# Designing a minibinder against CopG

The target was the CopG protein from Vibrionaceae.

Target sequence: MKSKLAALSFALLSTSVFAASGITYKSPYCGCCKEWVKHMEDNGFEMKSEDHVNMNPIKMKLGIKPELASCHTTVIDGYLFEGHIPASDVKAFLEQKPKLAGLAVPGMPVGSPGMEYGDQKDPYDVVGFSKSGMTVVFNSHNKD

Starting binder sequence: GEDEDEEFYAEYYEWVDEVEDPMKKLLKKILGIDDNMADKFFYKALPIVFKEMKKRAKKLNKKERKRLFIKLMNKIMKKKIKKYLKKKR

Computed backbone of the complex, before any changes:
């Protein structure tokens, strides 16, 4: 007779390991980029950085549209993450795997991760984008 | 987007590459701001300039498009400098 052995005992206790790894392209002179990378690491990402004195060829090669461009560009699991995106939104995106190329936070809003200036918090959108240039609002912050 | 937009983006990024460091150095000198704020001013100007370039550049040759880009960047940067100095006072 077939044994009904559902050994679902592999523990979900290892859920503390969110082990997505990524590479961030940034200028060596970008302090806020370093702070954003630390924010990602504090939230369980394994991050590598590559310093490029000129970021614009990198953005062009990866297909980042100029209206979305920010100070750094990150690749995780083949998706693009442009700028100071909260780690929670990156996690949600990677979990949902929408039919998009990535997320962006254009304009480097004050209060986004790595852009903290006292208590000031600019309202901003996290924008999902397609390779063709379509955009949608993925999430919003500091809008009330 | 359309594929011709990607060829325009490549041309645009070539011009951005040329002006980014000089303009950010000038911002830091004029406004007394740090690198992060100079980056913020620069990257906030790009979508405004790009939107205007998409309206006006199709009728222009490459030399005229570059000249228009530089003119628009200077105009937007001057406007942001004025606004920043007004708030600081």
């Amino acid at each position: 007779m077939k044994s009904k052995l559902a050994a679902l005992s592999f523990a979900l206790l290892s859920t503390s390991v969110f082990a997505a790894s990524g590479i961030t392209y940034k200028s060596p002179y970008c302090g806020c980029c370093k702070e954003w990378v630390k924010h990602m690491e504090d939230n369980g990402f394994e991050m590598k950085s590559e310093d490029h004195v000129n970021m614009n060829p990198i953005k062009m090669k990866l297909g980042i549209k100029p209206e979305l461009a920010s100070c750094h560009t990150t690749v995780i699991d083949g998706y693009l993450f442009e700028g100071h995106i909260p780690a929670s939104d990156v996690k949600a995106f990677l979990e949902q795997k929408p039919k998009l190329a990535g997320l962006a936070v254009p304009g480097m809003p004050v209060g986004s991760p790595g852009m903290e200036y006292g208590d000031q918090k600019d309202p901003y959108d996290v924008v999902g984008f397609s390779k063709s240039g379509m955009t949608v609002v993925f999430n919003s912050h500091n809008k009330d | 987007g359309e594929d011709e937009d990607e060829e325009f983006y490549a041309e645009y990024y070539e011009w951005v590459d040329e002006v980014e460091d000089p303009m950010k150095k000038l911002l830091k000198k004029i406004l007394g701001i740090d690198d992060n704020m100079a980056d913020k001013f620069f990257y906030k100007a790009l979508p405004i300039v790009f939107k205007e370039m998409k309206k006006r550049a199709k009728k222009l040759n490459k030399k005229e498009r570059k000249r228009l880009f530089i003119k628009l960047m200077n105009k937007i940067m001057k406007k942001k400098i004025k606004k920043y100095l007004k708030k600081k006072r």

All structures and outcomes described here were computed, and none was tested in the laboratory.

## The tyrosines of helix 1

The first design, p.Tyr9Phe + p.Tyr13Phe, was predicted to bind far more loosely than the starting binder, which served as the reference. Binder Tyr9 had rested on target Lys65 and Pro66. Binder Tyr13 had lain against target Asn56, Lys59, Met60 and Pro66 and hydrogen-bonded to the Ile64 backbone. The variant could not be placed reliably. Since phenylalanine keeps the ring but lacks the hydroxyl, at least one hydroxyl probably mattered.

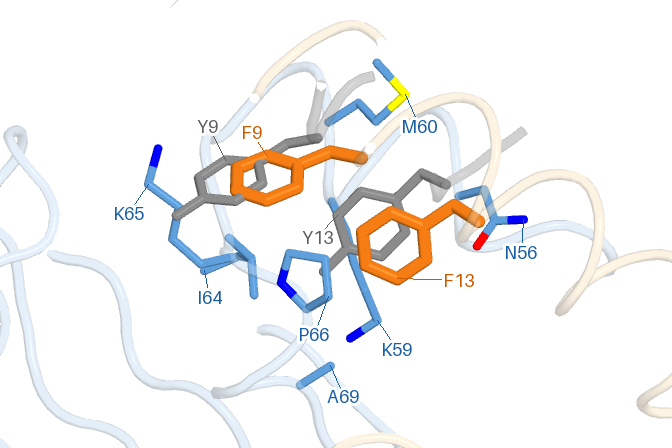
Binder p.Tyr9Phe + p.Tyr13Phe near target Lys59, Ile64, Lys65 and Pro66, with old side chains gray, new ones orange and target residues blue. Only one of the repeated predictions is pictured each time, with dashes for its possible hydrogen bonds; the description keeps to bonds found in a majority of the models.

As a variant of the reference, p.Tyr13Met + p.Lys44His was a much weaker binder in the prediction. No dependable pose emerged. Binder Lys44, in helix 2, had only grazed target Gly107, so suspicion fell on position 13, where methionine could supply neither tyrosine's flat ring nor its hydroxyl. The paired replacements left this unproven.

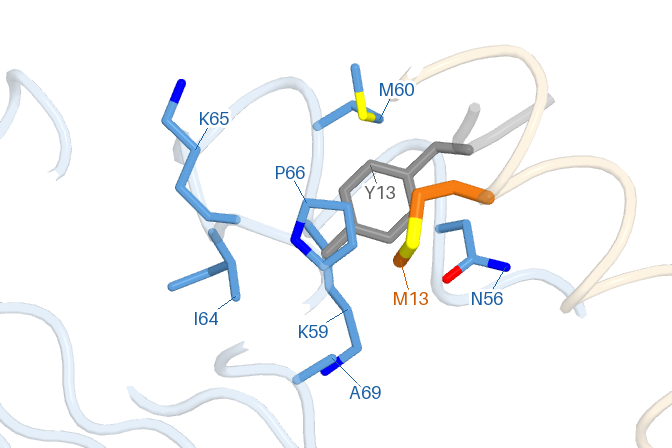
Binder p.Tyr13Met near target Asn56, Lys59, Met60, Ile64 and Pro66.

## Helix 2 beside target Met108 and Tyr117

For p.Met37Gln + p.Lys44Val, the computed verdict was a probable loss of affinity. Binder Met37 had leaned on target Tyr117, which the more polar glutamine scarcely reached, while Val44 brushed target Met108 instead of Gly107. Binder Asn36 gained contact with target Gly31, but hydrogen bonds from binder Asp34 to target Tyr117 and binder Lys40 to the target Met108 backbone disappeared. Either replacement might have loosened this region.

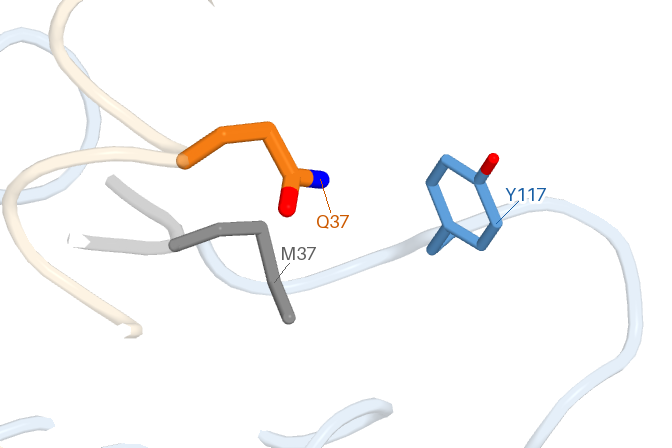
Binder p.Met37Gln beside target Tyr117.

Next to the reference, p.Lys40Phe was predicted to bind worse. Binder Lys40 had lain along target Met108, Val110 and Met115, hydrogen-bonded to the Met108 backbone and formed a salt bridge with Asp122. Phenylalanine kept only the packing on Val110 and Met115. Binder Lys44 took over the salt bridge, but binder Asp17 and Asp34 lost their hydrogen bonds to target Asn54 and Tyr117, respectively. The site appeared to need a charged tip as well as a hydrocarbon stem.

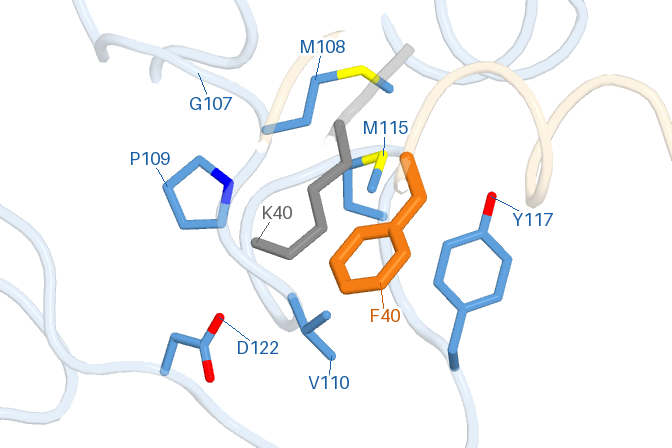
Binder p.Lys40Phe among target Met108, Val110, Met115 and Asp122.

## Helix 1, the loops and position 40

Evaluation of p.Gly1Ser + p.Asp17Leu gave a binder expected to hold the target more loosely than the reference. Its position on the target was uncertain. Binder Gly1 had made no lasting contact, whereas Asp17, in helix 1, had touched target Asn54 and Asn56 and hydrogen-bonded to the former. Leucine's inability to bond with these amides was the likelier explanation.

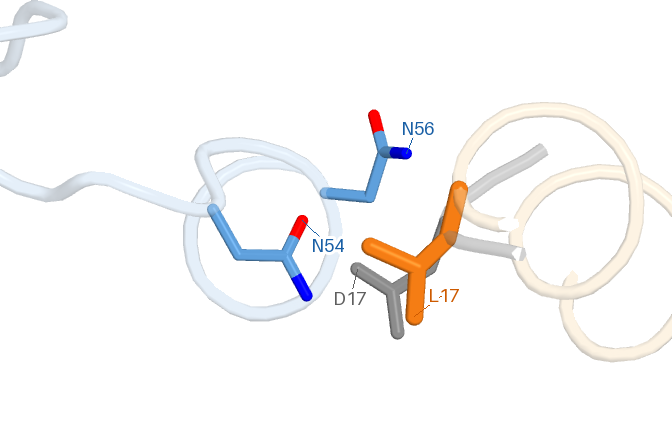
Binder p.Asp17Leu near target Asn54 and Asn56.

The p.Glu2Asp + p.Lys40Asp variant was modelled as a far weaker binder than the reference. It yielded no trustworthy pose. Binder Glu2, in the opening loop, had merely skimmed target Ser132. At binder position 40, however, a short acid replaced the long, positive partner of target Asp122, plausibly sacrificing packing and turning attraction into repulsion.

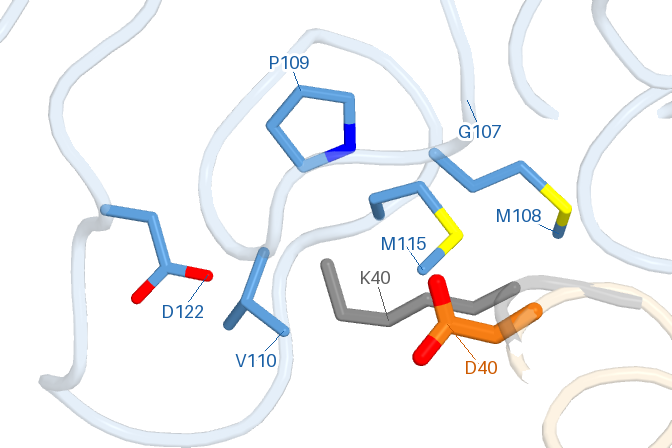
Binder p.Lys40Asp near target Met108, Val110, Met115 and Asp122.

The prediction for p.Tyr9Ser + p.Asp34Pro pointed to a large loss of affinity. The complex could not be modelled with confidence. Serine was too small to cover target Lys65 and Pro66 as binder Tyr9 had. Proline could not reproduce the hydrogen bond from binder Asp34 to target Tyr117, and it would also constrain the loop before helix 2. These effects could not be separated.

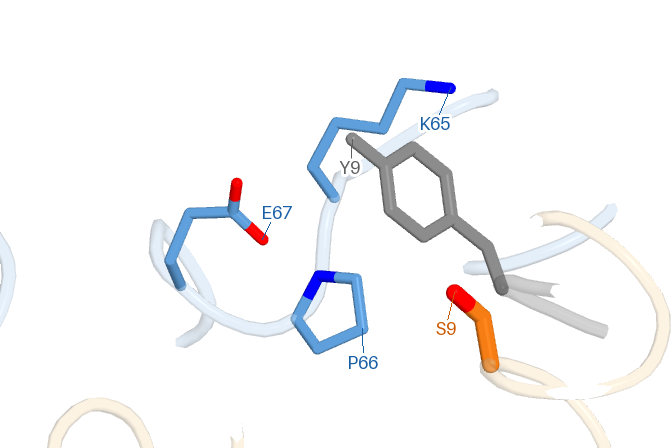
Binder p.Tyr9Ser near target Lys65, Pro66 and Glu67.

Compared with the reference, p.Val16Ile was predicted to bind far better. In helix 1, binder Val16 had packed against target Asn56, while isoleucine lightly touched both Asn56 and Pro66. Binder Asp17 stopped packing on target Asn54, and binder Phe50 on target Pro66. The contacts did not explain so large a gain, although isoleucine's extra carbon and greater helix propensity may have helped. This design became the reference.

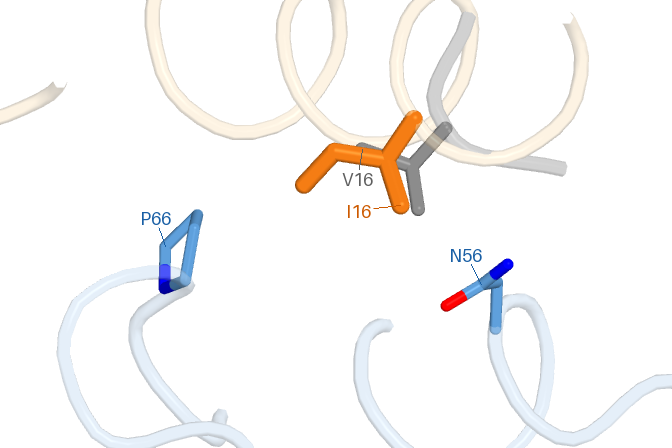
Binder p.Val16Ile near target Asn56 and Pro66.

## Around target Met60 to Cys71

When p.Tyr43Met was evaluated, the resulting binder was predicted to be much looser than the new reference. Binder Tyr43, in helix 2, had covered target Ala69, Ser70, Cys71 and Met108. Methionine retained the other contacts but lost Cys71. A flexible chain apparently filled this site less well than a broad, rigid ring.

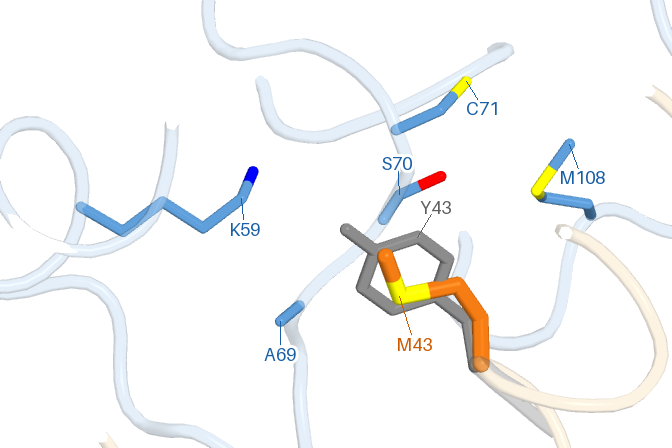
Binder p.Tyr43Met among target Ala69, Ser70, Cys71 and Met108.

As a variant of the reference, p.Lys40Arg + p.Pro47Arg was a stronger binder by computation. Binder Arg40 preserved lysine's packing, its salt bridge to target Asp122 and its bond to the Met108 backbone, though not a bond to Gly107 seen in this reference. Binder Pro47 had simply rested on target Glu67, whereas Arg47 also bonded to its backbone and reached Pro106.

Binder Tyr43 gained a hydrogen bond to the target Ser70 backbone, and binder Phe50 returned to target Pro66. Removing proline may also have steadied helix 2, but neither replacement was tested alone. Both were carried into the new reference.

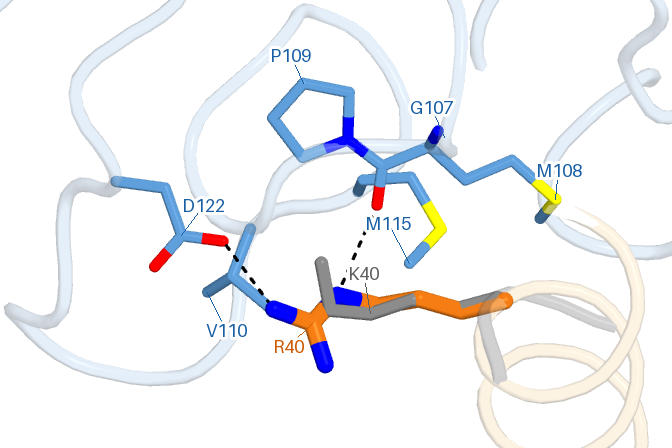
Binder p.Lys40Arg among target Gly107, Met108, Val110, Met115 and Asp122.

The computed outcome of p.Ala10Arg + p.Leu46Lys was a probable steep fall in affinity. In helix 1, binder Arg10 lay against target Met60, which alanine had hardly touched. In helix 2, Lys46 gave up leucine's faint contact with target Pro66. Binder Asp17 and Asp34 gained packing on target Asn56 and Tyr117, but binder Ile16 and Lys44 came away from target Pro66 and Gly107, respectively. The added charges may have disturbed how the helices sat.

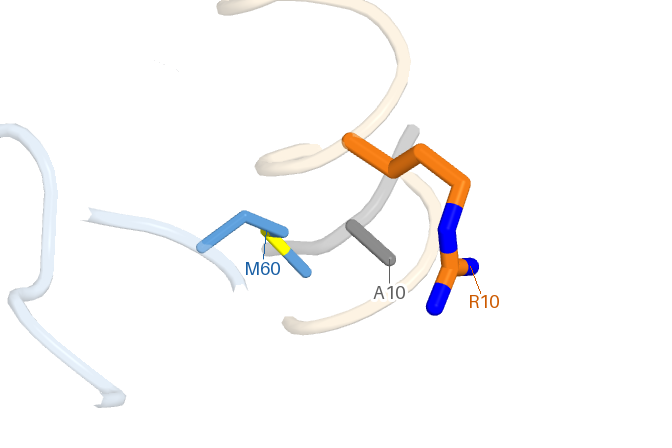
Binder p.Ala10Arg beside target Met60.

Next to the reference, p.Asp35Leu + p.Arg47Tyr was expected to bind about equally well. At the start of helix 2, binder Leu35 settled against target Tyr29, which aspartate had only brushed. Binder Tyr47 kept arginine's packing on target Glu67 and Pro106 without the backbone hydrogen bond. Either that bond contributed little or the leucine compensated. Neither replacement was kept.

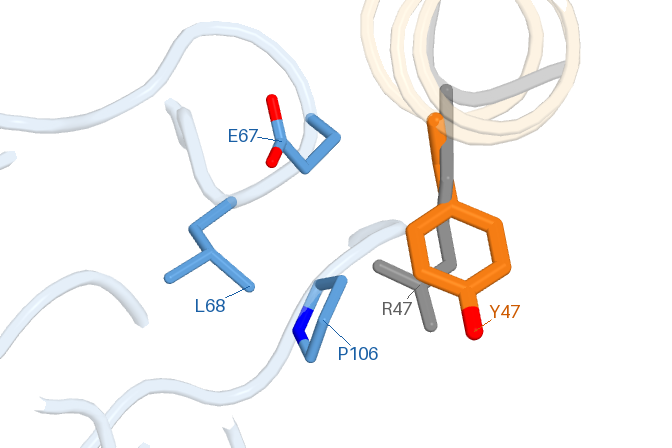
Binder p.Arg47Tyr near target Glu67, Leu68 and Pro106.

The design p.Ile16Val + p.Tyr43Phe was predicted to bind less tightly than the reference. Binder Ile16 had by now been packing on target Pro66, but valine only grazed Asn56. Binder Phe43 kept tyrosine's packing while losing the bond to the target Ser70 backbone. Binder Asp34 gained packing on target Tyr117, and binder Lys54 lost a salt bridge with target Glu67. Because the reversal at position 16 could account for the decline, the hydroxyl's value remained uncertain.

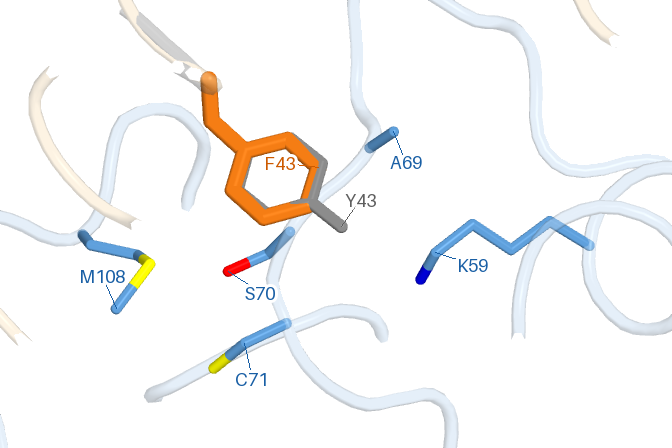
Binder p.Tyr43Phe among target Ala69, Ser70, Cys71 and Met108.

## Polar contacts along both helices

As a variant of the reference, p.Tyr13Glu + p.Arg47Glu was a far weaker binder in the model. No reliable arrangement was found. Binder Glu13 lacked the ring that had spanned target Asn56, Lys59, Met60 and Pro66. Binder Glu47 could not donate arginine's hydrogen bond to the target Glu67 backbone, and it brought a like charge near that residue. Both could have contributed.

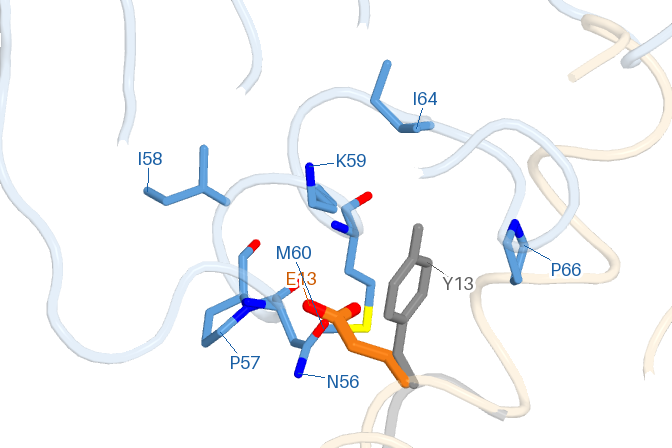
Binder p.Tyr13Glu, with the variant laid onto the earlier design's pose, near target Asn56, Lys59, Met60 and Pro66.

For p.Asp17Gln + p.Arg40Glu, the prediction was a large drop in affinity. The pose was again unresolved. Binder Asp17 had hydrogen-bonded to target Asn54 and Asn56, and the longer glutamine may have fitted them poorly. Binder Glu40 reversed the charge facing target Asp122, the more likely cause given the earlier result with aspartate there.

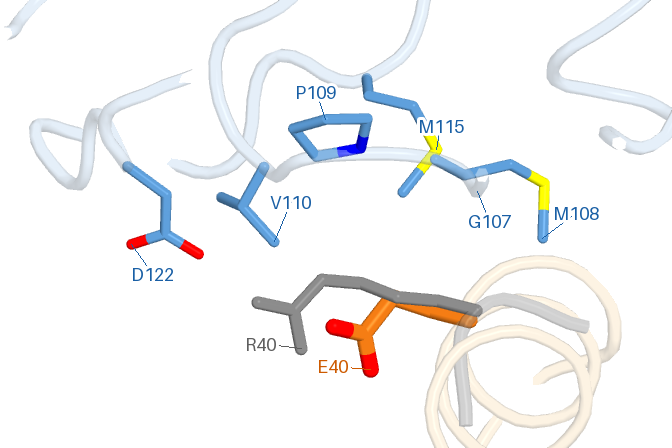
Binder p.Arg40Glu near target Met108, Val110, Met115 and Asp122.

Against the reference, p.Asn36Asp + p.Lys51Leu was predicted to bind better. Binder Asn36 had touched target Cys32 and hydrogen-bonded to Tyr117. Aspartate instead nestled against target Gly31 and Cys32 and bonded to the backbone of both, plausibly because exposed NH groups at the start of a helix suit a carboxylate. Further along binder helix 2, Leu51 met target Glu67, where lysine had made no stable contact. Binder Asp34 lost its bond to target Tyr117. The credit could not be divided, and both replacements entered the reference.

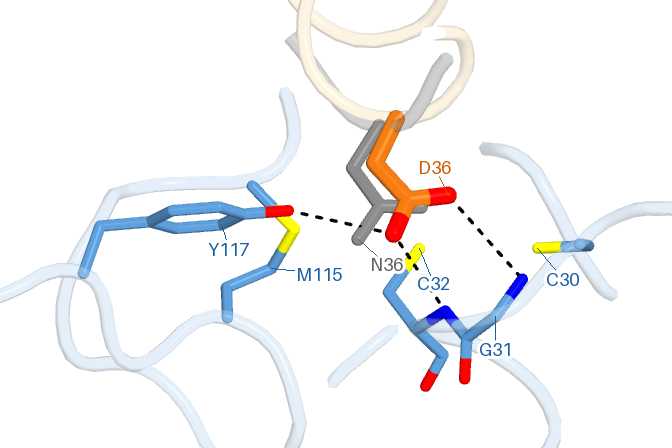
Binder p.Asn36Asp near target Gly31, Cys32 and Tyr117.

## Position 17 and residues away from the target

Evaluation of p.Asp17Asn + p.Leu60Met gave a binder predicted to be about as tight as the reference. Binder Asn17 retained the hydrogen bonds to target Asn54 and Asn56, suggesting that size and polarity mattered more here than charge. Binder loop position 60 had no persistent target contact with either side chain. The reference was retained.

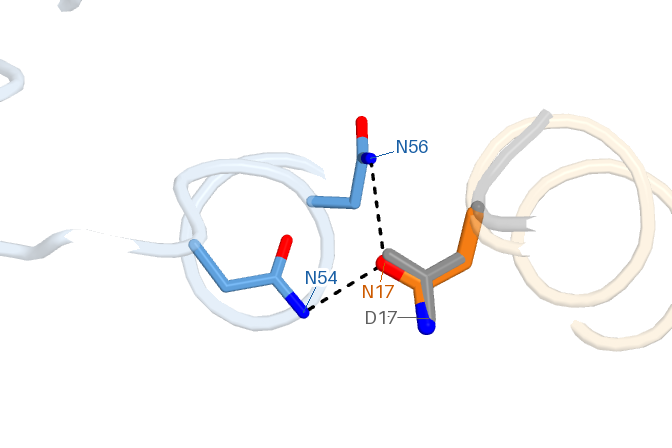
Binder p.Asp17Asn near target Asn54 and Asn56.

The p.Phe41Leu + p.Arg65Gln variant was expected to be about as effective a binder as the reference. Neither binder position 41, in helix 2, nor 65, in helix 3, engaged the target steadily before or after, which probably explained the tolerance. These replacements were not kept.

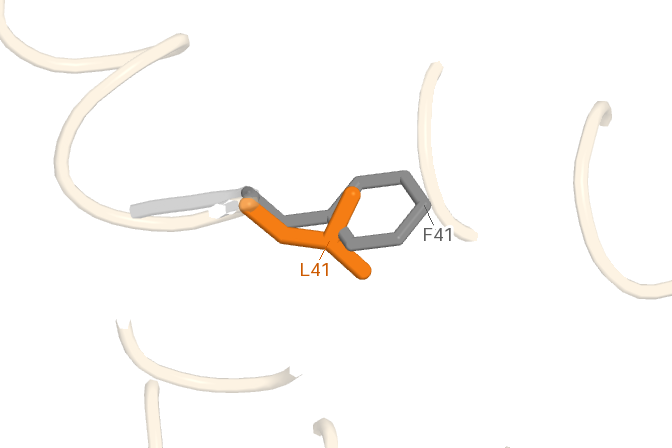
Binder p.Phe41Leu, with no target residue close enough to be drawn.

## What the predictions favored

The best design carried p.Val16Ile + p.Asn36Asp + p.Lys40Arg + p.Pro47Arg + p.Lys51Leu. It had a confidently modelled interface and was predicted to bind far better than the starting binder.

Final binder sequence: GEDEDEEFYAEYYEWIDEVEDPMKKLLKKILGIDDDMADRFFYKALRIVFLEMKKRAKKLNKKERKRLFIKLMNKIMKKKIKKYLKKKR

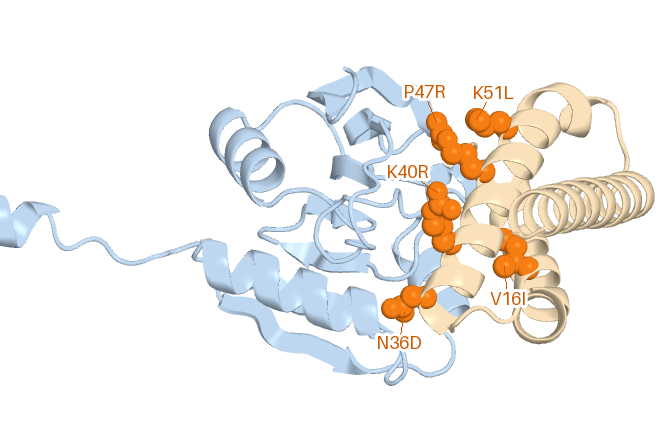
The whole final complex, with the target pale blue, the binder pale orange and side chains that differ from the start as orange spheres.

On binder helix 1, the predictions favored tyrosines at 9 and 13 and isoleucine at 16, which joined Tyr12 around target Pro66. Tyr13 also bonded to the target Ile64 backbone. Position 17 suited a short polar residue, aspartate or asparagine, facing target Asn54 and Asn56, with binder Glu20 also bonding to Asn56.

On binder helix 2, they favored a long, positive side chain at 40, lying across target Met108, Val110 and Met115 to reach Asp122, and tyrosine at 43 over target Ala69 to Cys71. With support only from paired replacements, they also favored aspartate at 36 against the target Gly31 and Cys32 backbone, methionine at 37 on target Tyr117, arginine or tyrosine at 47 against target Glu67 and Pro106, and leucine at 51 beside Glu67. Binder Phe50 and Lys54 completed the contacts around Glu67.

The clearest things to avoid, according to the predictions, were losing the positive charge at binder position 40 and the ring at 43. Designs that replaced Tyr9 or Tyr13, placed leucine or glutamine at 17 or an acid at 47, or added positive charges at 10 and 46 together were also disfavored, although each involved more than one replacement.